The target is an EfeO-type cupredoxin-like domain-containing protein from a Candidatus Woesearchaeota archaeon, or possibly one domain of it: MRRFAFVLLLVFLAACARQPAEPRPAENVTGETPVFLNPGYHEIVIKDFKYNPKSLTVYQGDRVKWINQMPFVKSVWIWGVEENFIISPGKSWSHIFTEPGFYKYRDRFAQDMEGNITVLPYEERPDIKAKLEAEQ

The starting design is a 63-residue minibinder: MKKARVYAEGKLVMVLDITDDMKVLGLENAEYPEDLEEFIEKEKEDAVKFGNIKNIEVEVVEE

The site consists mostly of target loops. Binder A8 and V13 lie against target F72, binder M14, L16 and L25 surround target F109, and the binder's first helix meets target P71, V73 and P89. Among these nonpolar contacts, binder V15 forms a backbone hydrogen bond with target F109, and binder D21 forms a salt bridge with target R108.

All structures and effects on binding are computed, not measured. Each trial edits the template, meaning the best design so far, and is compared with it.

Trial 1 changes F to L at position 50, a helix residue touching target P71, P89 and G90. The edit is expected to hurt. Leucine still reaches the prolines but loses G90, suggesting that the smaller side chain covers this surface less well than an aromatic ring.

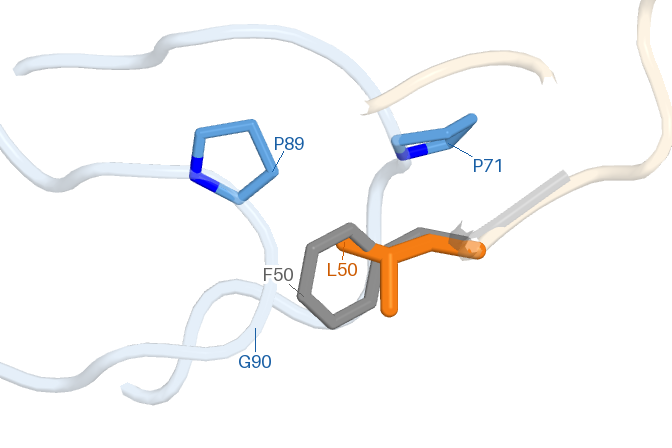
F to L at position 50, with the old side chain gray, the new one orange, and target P71, P89 and G90 blue. In every panel, a dashed line is a polar contact in that particular model; the text follows the consensus of the predictions, so the two can differ.

Trial 2 changes I to L at position 53, a loop residue resting on target P71 and F72. Predicted affinity is lower, and the binder cannot be placed reliably. Since the two side chains are isomers, the difference probably lies in their branching.

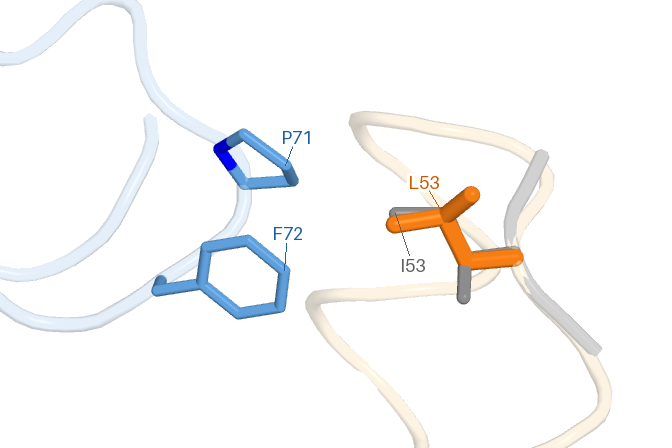
I to L at position 53, overlaid on the earlier pose beside target P71 and F72.

Trial 3 combines M to I at position 14 with F to Y at position 50. Binder M14, on the second strand, touches target V73 and F109, while binder F50 covers the prolines. The pair is predicted to be deleterious. The binding arrangement is uncertain, and this trial cannot separate the two edits.

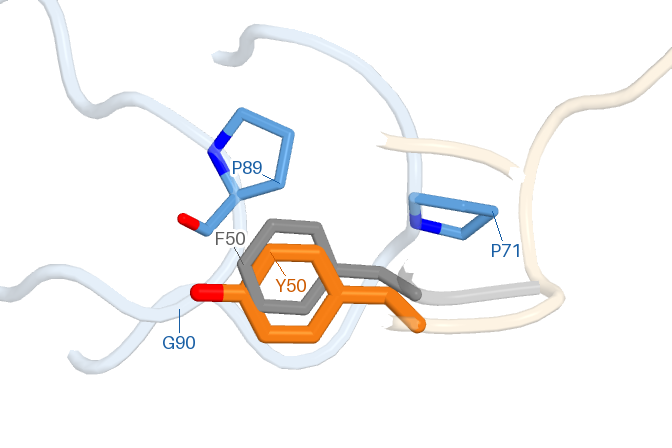
F to Y at position 50, overlaid on the earlier pose beside target P71, P89 and G90.

Trial 4 pairs L to E at position 25 with F to Y at position 50, the residue over the prolines. Binder L25 sits in a loop against target I86 and F109. The variant ranks far lower and has no dependable pose. A charge between nonpolar residues is a plausible cause, although either edit could contribute.

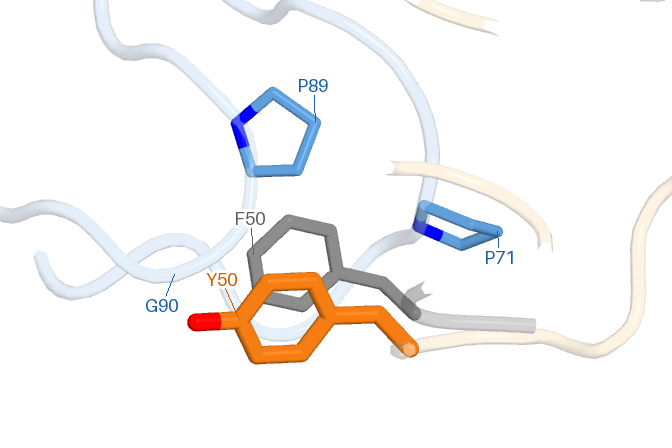
F to Y at position 50, superimposed on the earlier pose with target P71, P89 and G90.

Trial 5 makes L to E at position 25 alone, replacing the leucine against target I86 and F109. This is predicted to destabilize the complex greatly, again leaving the pose unresolved. Glutamate is thus enough to account for the previous result, probably because its carboxylate would shed water without gaining a polar partner.

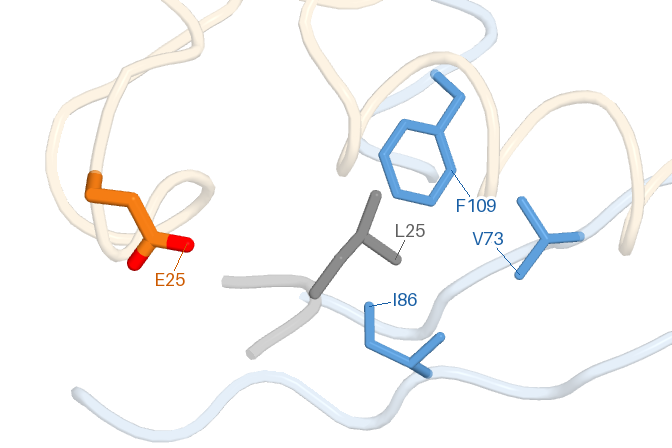
L to E at position 25, overlaid on the earlier pose beside target V73, I86 and F109.

Trial 6 changes D to R at position 21, the loop residue that touches target F109 and forms the salt bridge with target R108. Predicted affinity is much lower. The new contacts cannot be assigned, but reversing the charge likely turns attraction to R108 into repulsion and adds bulk.

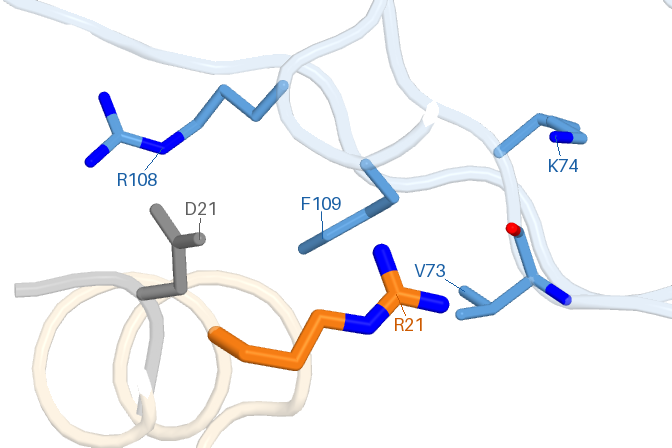
D to R at position 21, overlaid on the earlier pose beside target V73, K74, R108 and F109.

Trial 7 makes F to Y at position 50 alone, on the ring facing target P71, P89 and G90. The edit is predicted to be neutral and is not kept. Tyrosine makes the same contacts, so the ring appears to matter more than the hydroxyl. By inference, the loss in trial 3 probably comes from isoleucine at position 14.

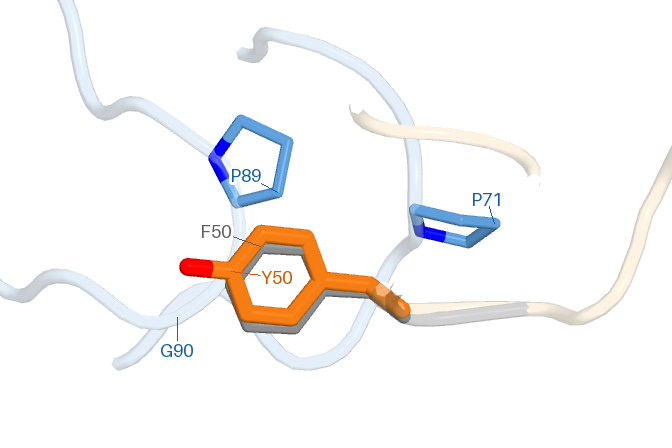
F to Y at position 50, with target P71, P89 and G90.

Trial 8 changes V to R at position 13, where the second strand meets target F49 and F72. This is expected to hurt substantially. No reliable complex emerges, and a long, charged side chain may fit poorly where compact valine lies against aromatic rings.

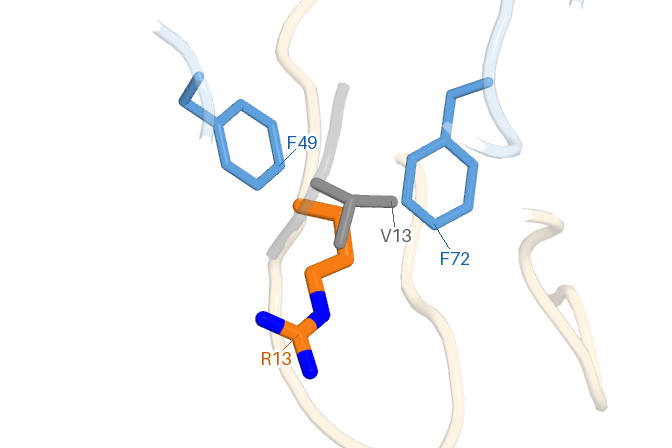
V to R at position 13, overlaid on the earlier pose beside target F49 and F72.

Trial 9 makes two helix edits, E to G at position 43 and A to N at position 47. Binder E43 only grazes target F72 and V73, and binder A47 lightly brushes target P71 and F72. The variant ranks lower, with an uncertain pose. Such marginal contacts explain little, but both new residues favor helices less than the originals and may loosen this one.

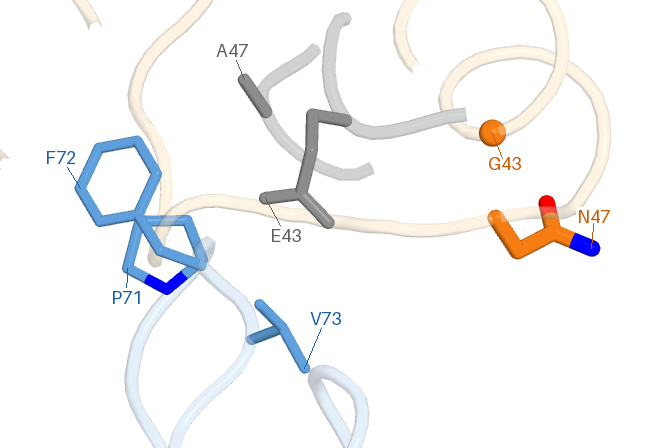
E to G at position 43 and A to N at position 47, overlaid on the earlier pose beside target P71, F72 and V73.

Trial 10 combines L to R at position 25, against target I86 and F109, with F to M at position 50, against the prolines. The pair is predicted to be strongly deleterious, and its contacts cannot be resolved. Placing a charge on a nonpolar patch and removing a ring both resemble earlier losses, but neither edit is isolated.

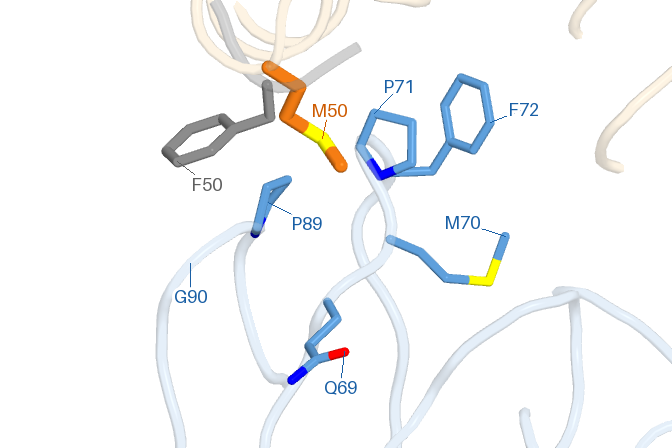
F to M at position 50, overlaid on the earlier pose beside target Q69, M70, P71, F72, P89 and G90.

Trial 11 changes V to Y at position 13, which touches target F49 and F72, and E to L at position 43, which skims target F72 and V73. Together they are predicted to destabilize the complex. The binder's placement is unclear. Tyrosine may be too bulky for the valine's space, or the glutamate may have a role that leucine cannot fill.

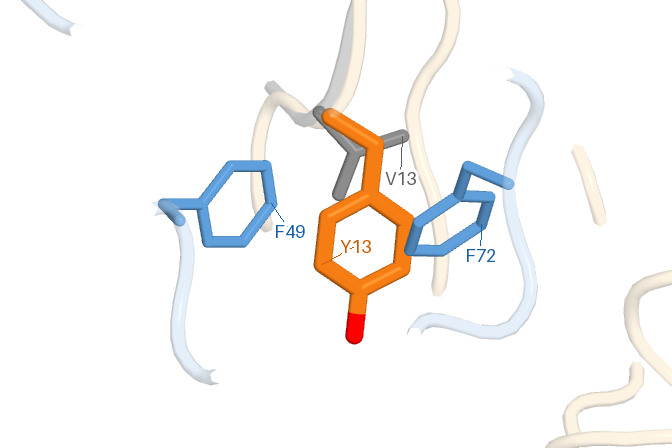
V to Y at position 13, overlaid on the earlier pose beside target F49 and F72.

Trial 12 changes I to V at position 18, a second-strand residue with no persistent target contact. The edit is expected to help, and the variant becomes the template. Valine also stays off the target, but binder E31 and Y32 gain hydrogen bonds to target S88, and Y32 meets target V73. Binder V24 loses its contact with target I86. The effect seems indirect, perhaps a small repacking within the binder.

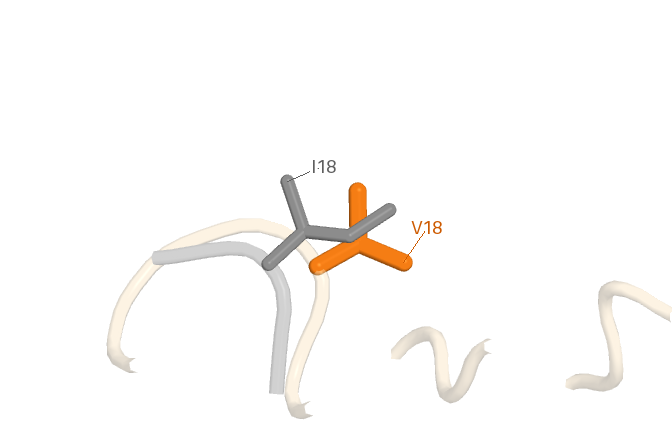
I to V at position 18, with no target residue close enough to draw.

Trial 13 applies L to E at position 25 to the new template, where the leucine still touches target I86 and F109. Predicted affinity is far lower, and no pose can be trusted. As in trial 5, the nonpolar patch appears to disfavor a carboxylate.

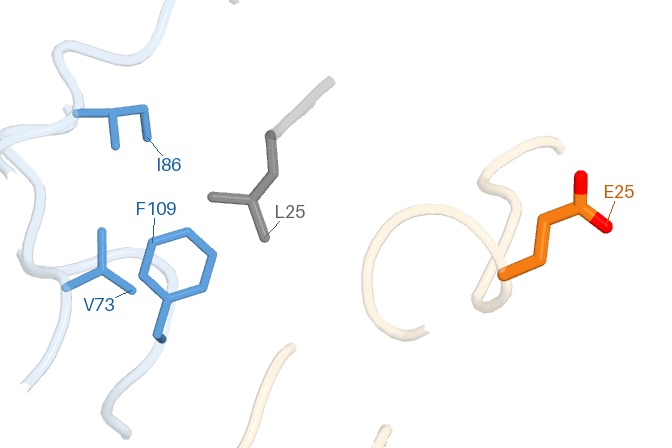
L to E at position 25, superimposed on the earlier pose with target V73, I86 and F109.

Trial 14 combines A to K at position 8 with E to Y at position 43. Binder A8, on the first strand, touches target F72, and binder E43 now lies against target V73 and hydrogen bonds to its backbone. The variant ranks far lower and cannot be positioned with confidence. Lysine may crowd F72 and tyrosine may forfeit the hydrogen bond, but their shares are unknown.

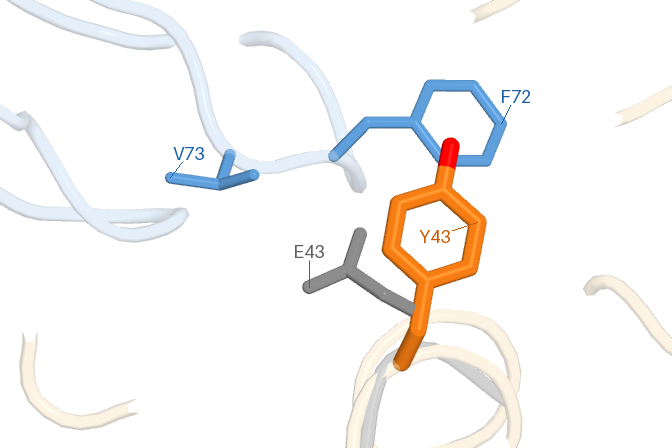
E to Y at position 43, overlaid on the earlier pose beside target F72 and V73.

Trial 15 combines M to G at position 22, a loop residue without lasting target contact, and F to Y at position 50, which touches target P71 and P89. The pair is predicted to be strongly beneficial, and both edits enter the template.

Glycine makes no regular contact, and tyrosine stays on the prolines. Elsewhere, binder G26 gains a backbone hydrogen bond to target N84, binder L27 reaches target F109, and binder M14 moves from target V73 to F72. Binder D21 loses its contact and salt bridge with target R108. Glycine may let the loop settle differently, which would fit the neutral result for tyrosine in trial 7, but neither edit is tested alone on this template.

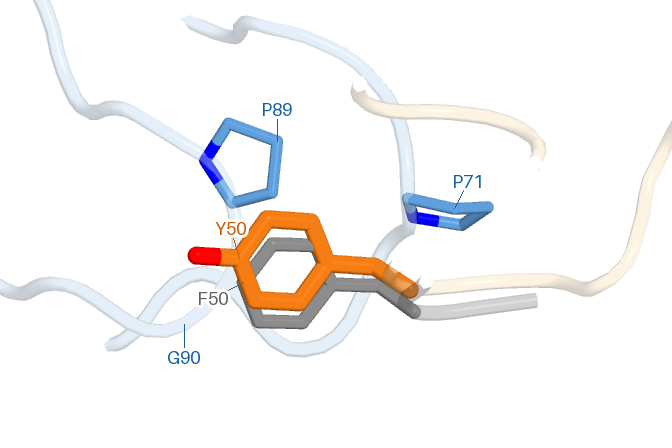
F to Y at position 50, shown with target P71, P89 and G90.

Trial 16 changes L to N at position 12, a second-strand residue in glancing contact with target F49. Predicted affinity is about the same, and the template stands. Asparagine makes no consistent contact, which suggests a peripheral position. A new hydrogen bond from binder N29 to target E83 brings no evident gain.

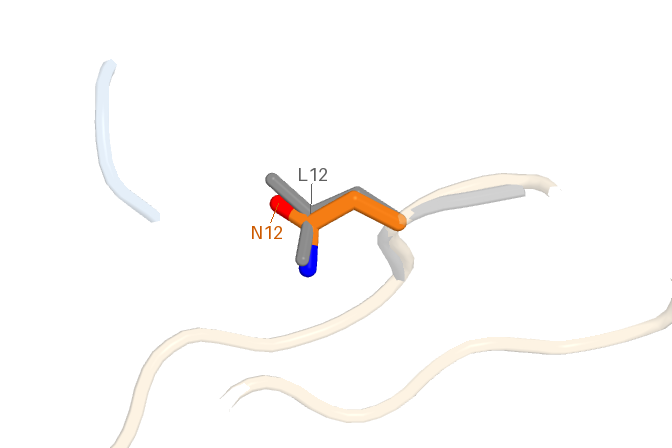
L to N at position 12, with no target residue near enough to show.

Trial 17 changes L to A at position 27, a loop residue lying against target F109. The edit is predicted to stabilize the complex and is carried forward. Alanine only brushes target I86 and F109, while binder F39 now reaches F109 and binder V15 meets target Q111. The hydrogen bond from binder Y32 to target S88 disappears. Trimming the leucine may let neighboring residues close in around F109.

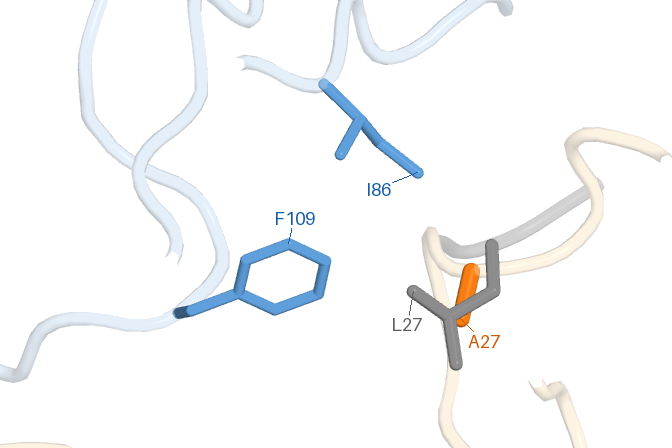
L to A at position 27, with target I86 and F109.

Trial 18 changes V to Q at position 24, another loop residue lying against target F109. The variant ranks far lower. Glutamine holds no stable contact, binder M14 shifts from target F72 to F109, and binder F39 loses target V73. Binder A27 also settles on F109 and binder Y32 regains its bond to target S88, but these gains apparently cannot replace the lost nonpolar packing.

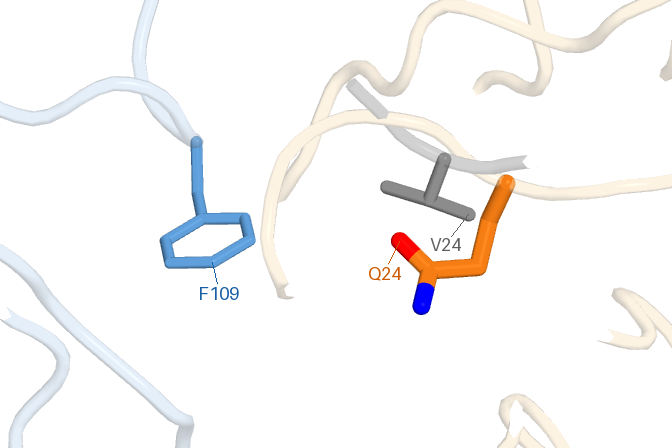
V to Q at position 24, with target F109.

Trial 19 changes L to S at position 12, which in this template just reaches target Q111. The edit is predicted to be neutral and is not kept. Serine stays clear of the target, and binder K11 loses its contact with target F49, again suggesting that this edge contributes little.

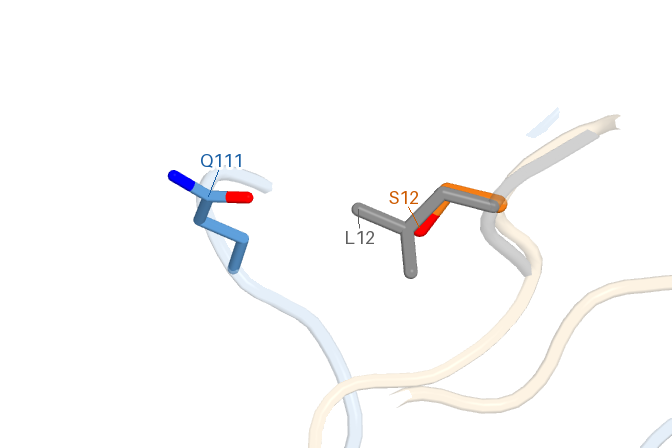
L to S at position 12, with target Q111.

The best design overall is the template from trial 17: MKKARVYAEGKLVMVLDVTDDGKVLGAENAEYPEDLEEFIEKEKEDAVKYGNIKNIEVEVVEE

It carries I to V at position 18, M to G at position 22, L to A at position 27 and F to Y at position 50. Its predicted affinity is far higher than that of the starting design, and its interface is modelled with confidence.

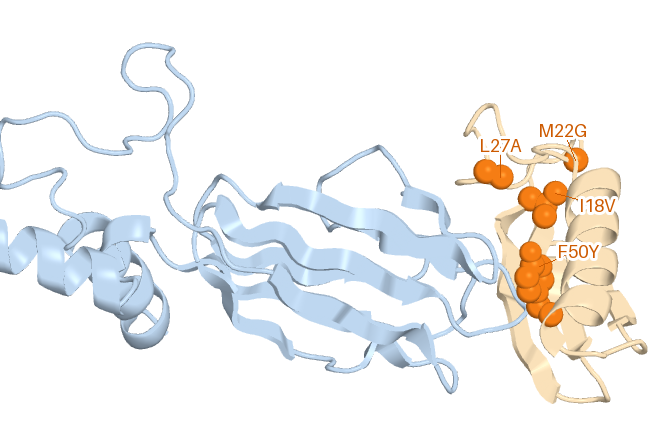
The final complex, with the target pale blue, the binder pale orange, and side chains that differ from the start as orange spheres.

The predictions favor a binder that covers target F72, V73 and F109 with closely fitting nonpolar side chains. Binder A8, V13, M14 and I53 surround target F72, binder L16, V24 and F39 meet target F109, and binder Y32 spans target V73 and I86. Hydrogen bonds involving backbone atoms link binder V15, G26 and E43 to target F109, N84 and V73, respectively. Position 50 is best served by an aromatic ring, F or Y, over target P71 and P89. Smaller residues are favored just outside the main contacts, namely valine at 18, alanine at 27 and, together with tyrosine at 50, glycine at 22. Position 12 tolerates small polar residues.

The predictions disfavor arginine at binder position 13 or 21, glutamine at 24, glutamate at 25, and leucine at 50 or 53. The evidence for positions 21 and 25 comes from earlier templates, and neither is among the main contacts of the final design. More broadly, they argue against adding charged or polar side chains where the binder lies on the target's aromatic rings.